Scientist: The target is a Rad60/SUMO-like domain-containing protein from Kwoniella, possibly just one domain of it. Its sequence is MSASDSDSEPELLIEIQPTDGKAQMPFKVLPTTKFSKIFTAYEDRLNVDKGSYKYMYNGARIHRDGDSTPKMSEFKIGRQYVVEANLEQLGG

The starting design is an 86-residue helical minibinder: SEAEARLRRMLVRYFRIVGPMERRLKRIAREGDSEAAYARYEARLERVEIRILRRIFRYLRRNGLSLELYFRILNEVEAEFDAAEQ

This is the structural model for those sequences.
């Protein structure tokens, strides 16, 4: 594909939506982009420690340290998905 | 609006083409004849999807249509196709 067609490329959008009041952020990614890379970028942008969040989609956990990709979760180009970021809690 | 109606027609055509192809891909996986057959059809489906969606996204950009509008219409059309399939 030509690099000059980036504005016309169909997008896969993943919005990371935290439950702790921090900023939600959209990410434009390829279906083959590892979730670990996406989550690390989110954590870096917020300047929080690696592993601060548990990531969920439709009630199922997406493990931050694996090799899983949006394609493996059946995310499709041209679609938008919301992945919830739940702050890991310290025990009581 | 006229641009919104045309976007809707483009999305209806997208699902009309892609839906049967997705069902066939799932059938190939279930019947399990070969990984090569699955990979070839999956690649064909991806090429078809990218080509159609690229045309739709170019239309969005050239006509100043928002991604929010795109996703709203996409969800509406998808729901209509899902209802027709039961």
């Amino acid at each position: 594909m030509s690099a000059s067609d980036s504005d016309s490329e169909p997008e896969l959008l993943i919005e990371i939506q935290p439950t702790d009041g921090k900023a939600q952020m959209p990410f434009k990614v390829l279906p083959t982009t590892k979730f670990s890379k996406i989550f690390t970028a989110y954590e870096d942008r917020l300047n929080v420690d690696k592993g601060s969040y548990k990531y969920m989609y439709n009630g199922a956990r997406i493990h931050r340290d694996g090799d899983s990709t949006p394609k493996m979760s059946e995310f499709k180009i041209g679609r938008q998905y919301v992945v919830e970021a739940n702050l890991e809690q310290l025990g009581g | 609006s006229e641009a919104e109606a045309r976007l809707r027609r483009m999305l209806v055509r997208y699902f009309r083409i892609v839906g049967p192809m997705e069902r066939r891909l799932k059938r190939i996986a279930r019947e399990g004849d070969s990984e090569a057959a699955y990979a070839r059809y999956e690649a064909r489906l991806e090429r078809v999807e990218i080509r159609i969606l690229r045309r739709i996204f170019r239309y969005l950009r050239r006509n100043g249509l928002s991604l929010e509008l795109y996703f709203r219409i996409l969800n509406e059309v998808e729901a209509e196709f899902d209802a027709a399939e039961q």

Where do they meet?

Colleague: The site includes the target's acidic N-terminal stretch around P10, and a loop carrying K76, I77, G78 and R79. All structures and binding effects here come from modelling and are not experimental results.

Scientist: Each candidate is compared with the best design so far, the parent sequence. What happens with E to D at position 46 and E to M at 49?

Colleague: These glutamates in the binder's helix 2 form salt bridges with target K71 and K76, respectively. The change is predicted to be neutral and isn't kept. D46 retains its bridge, while M49 rests against target K76 and I77, perhaps offsetting the lost charge pair.

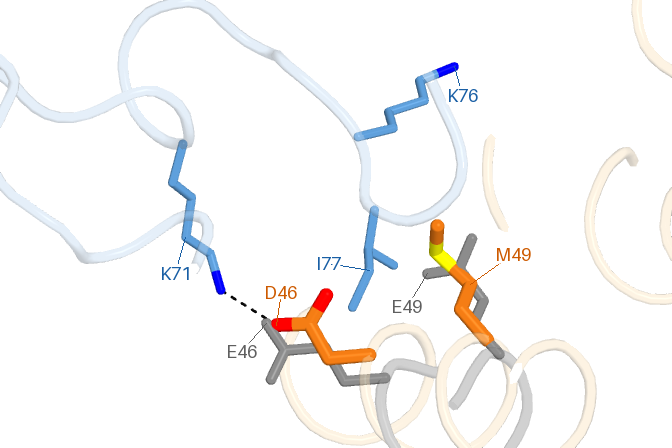
E46D and E49M, with old side chains in gray, new ones in orange, and target K71, K76 and I77 in blue. In every panel, a dashed line is a polar contact in that particular model; the discussion ignores those that don't recur across predictions.

Scientist: How about I to P at position 50 and R to N at 54?

Colleague: In helix 2, I50 contacts target I77, while R54 pairs with target E9 and touches P10. Computed binding goes down sharply, with no reliable bound arrangement. Proline probably disrupts the helix, and asparagine cannot form a salt bridge.

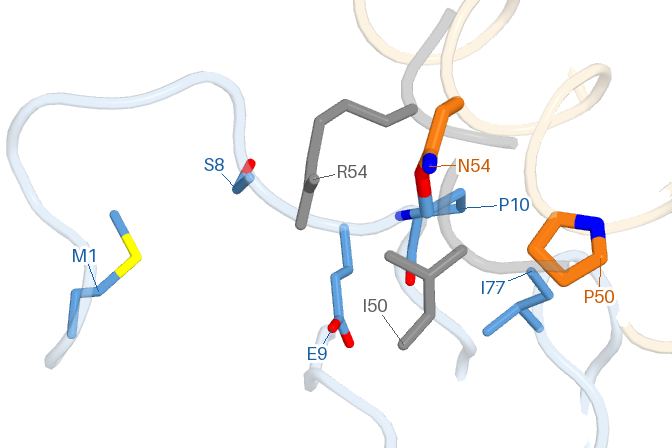
I50P and R54N near target E9, P10 and I77.

Scientist: And L to M at position 53 with R to I at 54?

Colleague: L53 in helix 2 nestles against target P10 and I77, beside R54's bridge to target E9. The change is predicted to be harmful. The complex becomes uncertain, possibly through lost charge or altered packing.

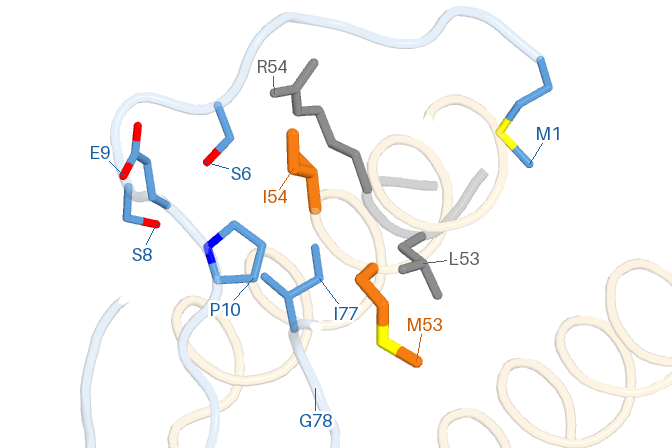
L53M and R54I near target E9, P10 and I77.

Scientist: What about L to E at position 53 alone?

Colleague: That replaces the leucine against target P10 and I77, and is predicted to be strongly deleterious. No dependable complex emerges, plausibly because burying a charge against nonpolar side chains is costly.

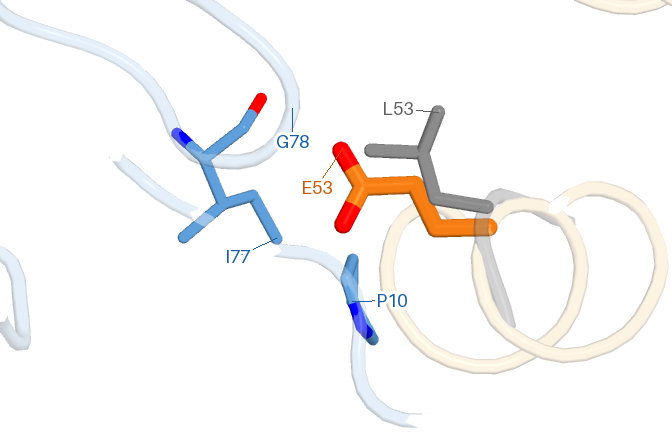
L53E overlaid on the parent's pose, with target P10, I77 and G78.

Scientist: F to M at position 57, with Y to T at 70?

Colleague: F57 in helix 2 lies against target E9 and P10, and Y70 in helix 3 hydrogen bonds to the backbone of target G78. Computed binding goes far down, and the binder's placement is unclear. Two broad rings disappear, and threonine may be too short for that bond.

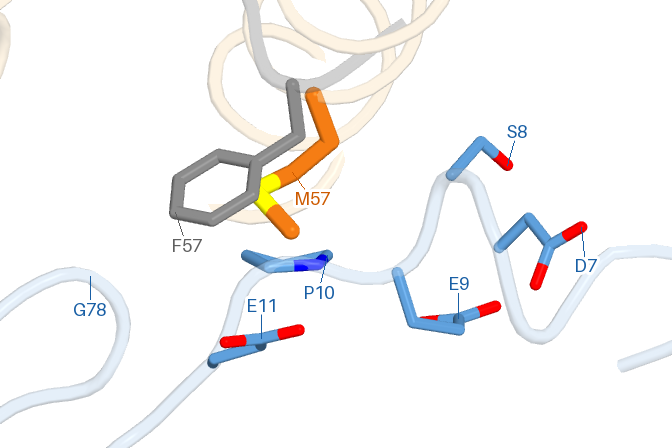
F57M overlaid on the parent's pose, with target E9 and P10.

Scientist: What do E to D at position 49 and L to V at 67 do?

Colleague: E49 pairs with target K76, and L67 in helix 3 grazes target E11. Together the mutations are predicted to be deleterious. There is no trustworthy structure, but both replacements are shorter and less favorable in helices, which might matter.

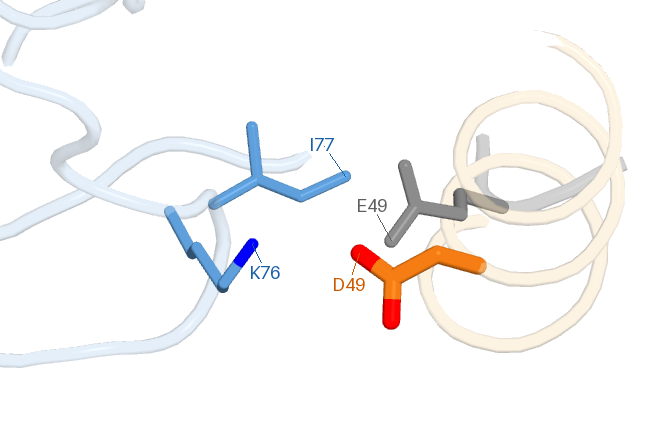
E49D near target K76 and I77.

Scientist: Take Y to M at position 14 and F to L at 57.

Colleague: Y14 in helix 1 brushes target K76 and R79, while F57 covers target E9 and P10. The pair is predicted to be very harmful, with no clear docking. Both candidates lacking F57 fare badly, suggesting its ring matters, though neither isolates it.

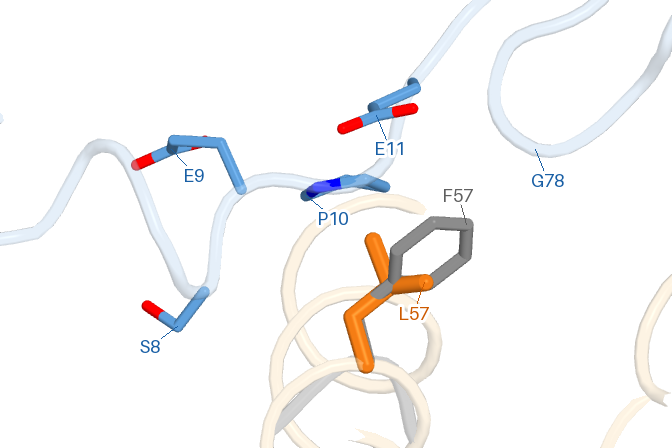
F57L overlaid on the parent's pose, with target E9 and P10.

Scientist: R to Q at position 54, with Y to R at 70?

Colleague: R54 bridges to target E9, and Y70 bonds to target G78. The combination is predicted to be highly deleterious, with no convincing complex. Each R54 replacement so far fares poorly, hinting that its charge matters, but always alongside another mutation.

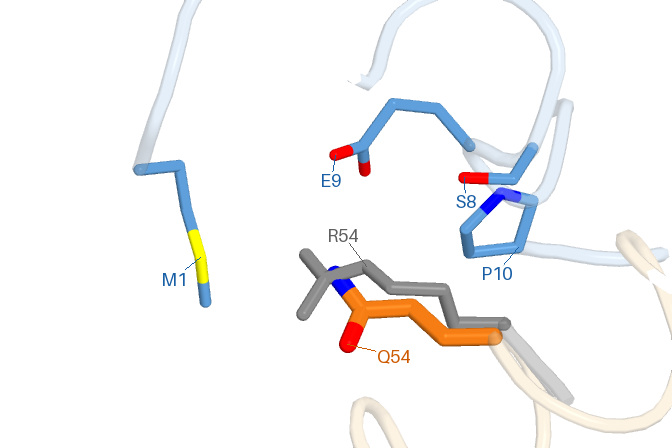
R54Q overlaid on the parent's pose, with target E9 and P10.

Scientist: And F to D at position 15?

Colleague: F15 in helix 1 leans on target R79. Computed binding goes down steeply, leaving the geometry unresolved. Aspartate could pair with arginine, but apparently cannot replace the ring's packing.

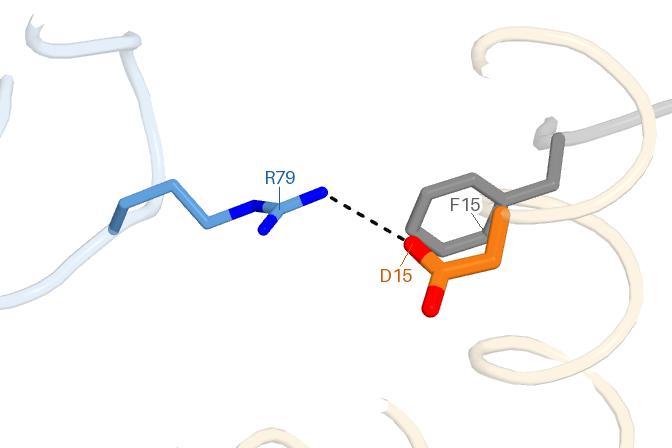
F15D beside target R79.

Scientist: What about R to Y at position 61?

Colleague: R61 in helix 2 skims target D7. The mutation is predicted to be harmless, but isn't carried forward. Tyrosine stays similarly peripheral, perhaps explaining the tolerance, and binder R58 gains contact with target S8.

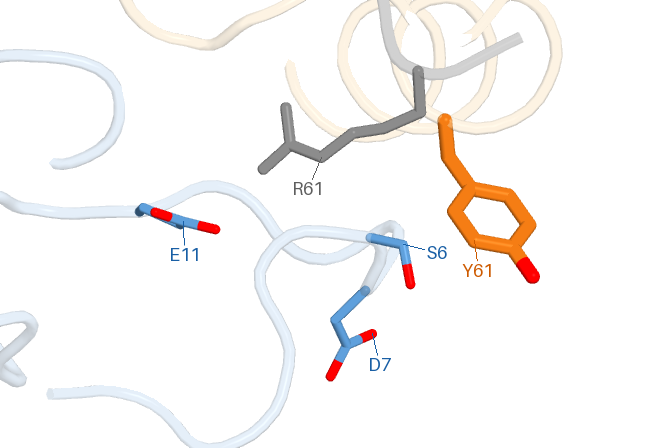
R61Y near target S6, D7 and E11.

Scientist: E to W at position 78?

Colleague: E78 in helix 3 forms a salt bridge with target R79. With tryptophan there, computed binding goes down. The placement is uncertain, but a bulky neutral ring probably substitutes poorly for that charge pair.

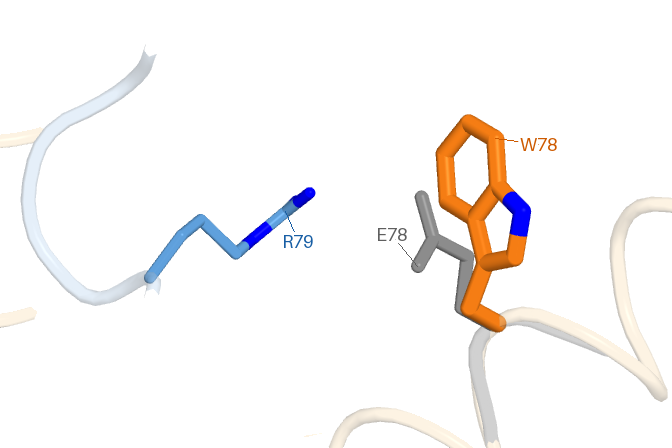
E78W overlaid on the parent's pose, with target R79.

Scientist: How about F to Y at position 15 and E to A at 42?

Colleague: F15 touches target R79, and E42 in helix 2 pairs with target K71. Replacing them is predicted to be very harmful. Without a reliable structure, the roles of the added hydroxyl and the lost charge remain unclear.

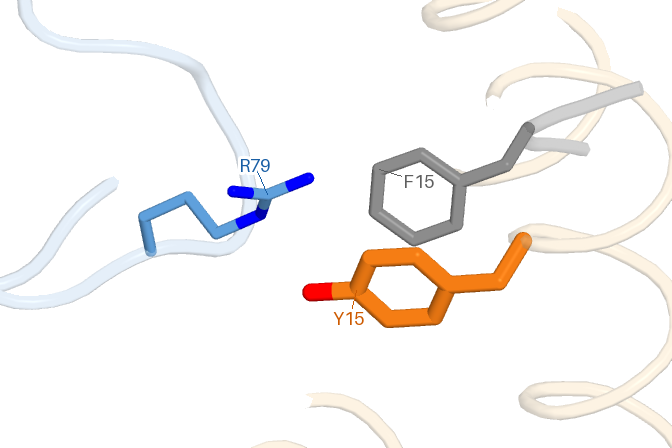
F15Y beside target R79.

Scientist: And F to L at position 71?

Colleague: F71 in helix 3 contacts target L13, R79 and Q80. Leucine is predicted to be neutral and isn't adopted. It loses target L13, but binder L67 reaches that residue and binder R61 pairs with target D7, possibly compensating.

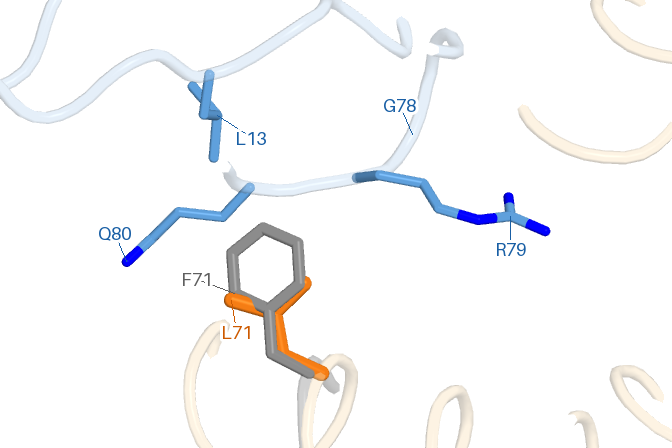
F71L near target L13, R79 and Q80.

Scientist: I to Y at position 50, with L to M at 74?

Colleague: I50 touches target I77, and L74 in helix 3 touches target R79. Computed binding goes up, making this candidate the parent sequence. Y50 spans target E9, P10 and I77 and hydrogen bonds to E9. M74 stays against target R79, though binder F15 loses that contact. Tyrosine's reach may explain the gain, but neither mutation is isolated.

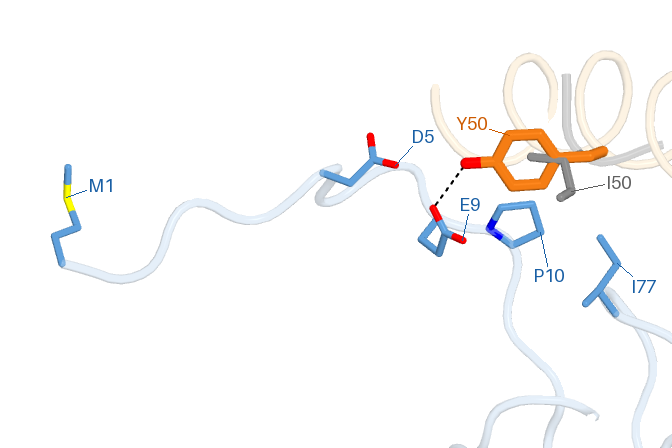
I50Y near target E9, P10 and I77.

Scientist: What about L to K at position 67?

Colleague: L67 hardly reaches target E11. Lysine is predicted to be beneficial and is kept. It lies against target E11 and forms a salt bridge, which seemingly outweighs the nearby positive charge of target K28 and a lost hydrogen bond from binder R61 to target D7's backbone.

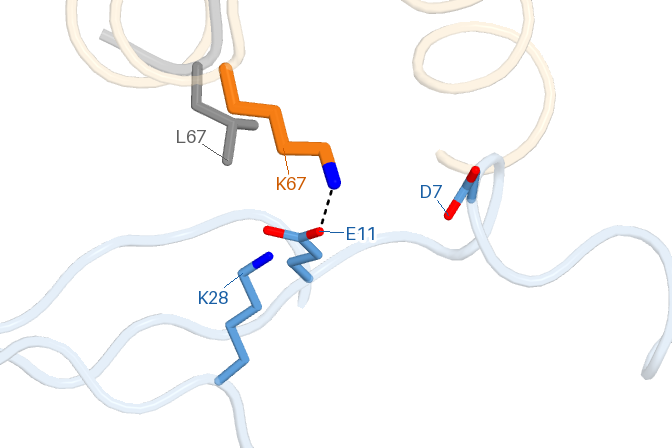
L67K near target D7, E11 and K28.

Scientist: E to Y at position 22, with E to Q at 49?

Colleague: Both glutamates, from helices 1 and 2, pair with target K76. The change is predicted to be harmful. Y22 rests against that lysine, Q49 scarcely reaches it, and binder Y14 loses a hydrogen bond to target R79. Leaving the lysine without either acidic partner is a likely cause.

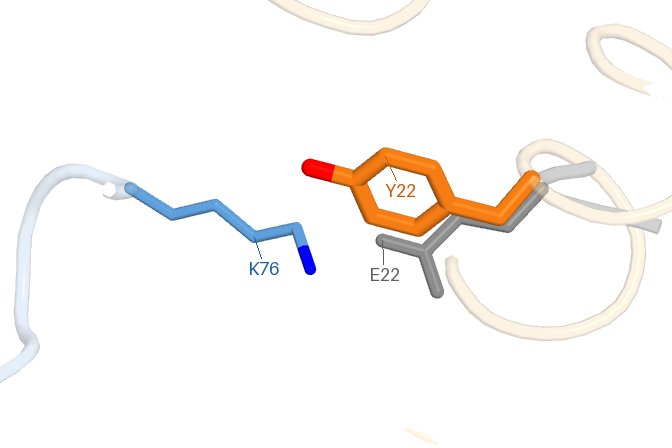
E22Y beside target K76.

Scientist: And Y to W at position 50 with Y to T at 70?

Colleague: Y50 covers target E9, P10 and I77, and Y70 bonds to target G78. Computed binding goes down heavily, with no settled arrangement. Tryptophan may fit poorly, but both candidates containing T70 suffer, so threonine is also suspect.

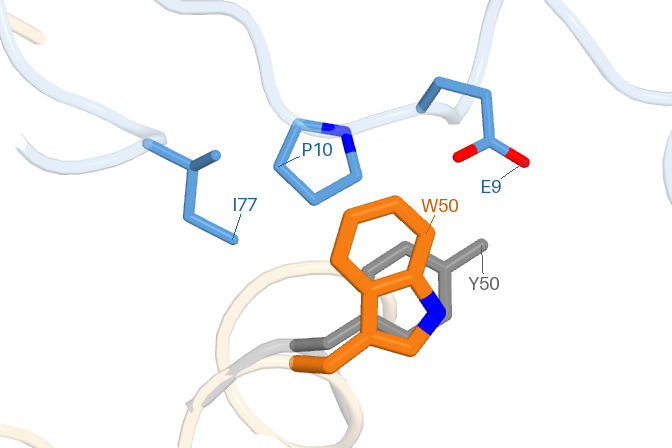
Y50W overlaid on the parent's pose, with target E9, P10 and I77.

Scientist: E to K at position 42, with Y to H at 70?

Colleague: E42 now only grazes target K71, while Y70 touches and bonds to target G78. The pair is predicted to be helpful and enters the parent sequence. K42 bridges to target E74, and H70 keeps the backbone bond. Binder E22, L53 and K67 gain contacts with target R79, G78 and K28, respectively, while binder F57 and F71 lose some packing. The new bridge, the smaller ring or both could be responsible.

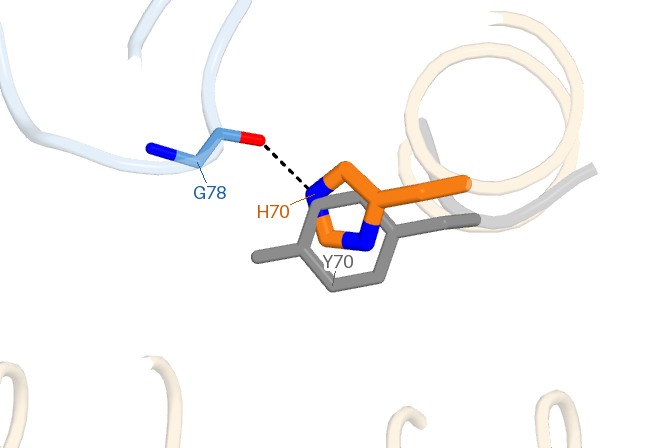
Y70H beside target G78.

Scientist: What about E to D at position 22 and E to Y at 68?

Colleague: E22 pairs with target K76 and R79, and E68 in helix 3 with target K28. The change is predicted to be neutral and isn't kept. D22 has no stable target contact, and binder Y14 loses packing against target R79. Y68 may compensate by covering target L13, P26 and K28 and hydrogen bonding to that lysine.

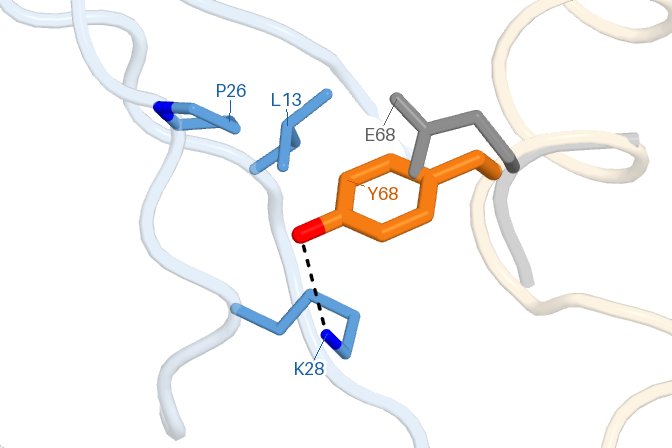
E68Y near target L13, P26 and K28.

Scientist: Which design is best overall?

Colleague: The one carrying K42, Y50, K67, H70 and M74, predicted to bind far better than the start: SEAEARLRRMLVRYFRIVGPMERRLKRIAREGDSEAAYARYKARLERVEYRILRRIFRYLRRNGLSKELHFRIMNEVEAEFDAAEQ

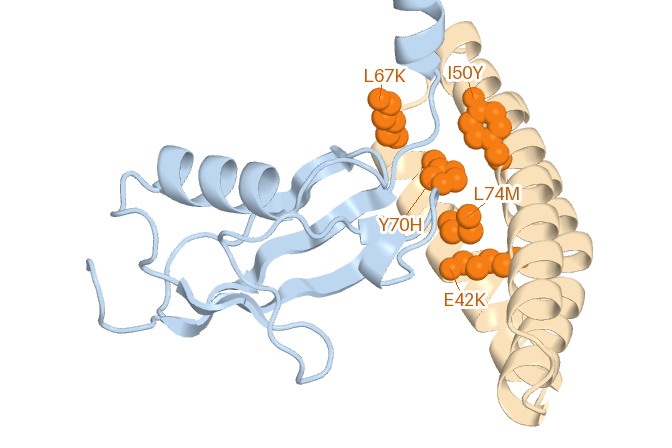
The final complex, with the target pale blue, the binder pale orange and changed side chains as orange spheres.

Scientist: So what does this target want?

Colleague: The predictions favor nonpolar packing around target P10 and I77, supplied by binder Y50, L53 and F57. Position 70 appears to want a polar ring reaching target G78's backbone. Binder F15, F71 and M74 surround target R79, with leucine tolerated at 71.

Around that core, the predictions favor complementary charges: binder K42, R54 and K67 facing target E74, E9 and E11, and binder E22, E49 and E78 facing target K76 and R79. They disfavor acids at 15 or 53 and tryptophan at 78. Less certainly, since the mutations come in pairs, they argue against proline in helix 2, threonine at 70, replacing R54 or F57, and removing both acidic partners of target K76.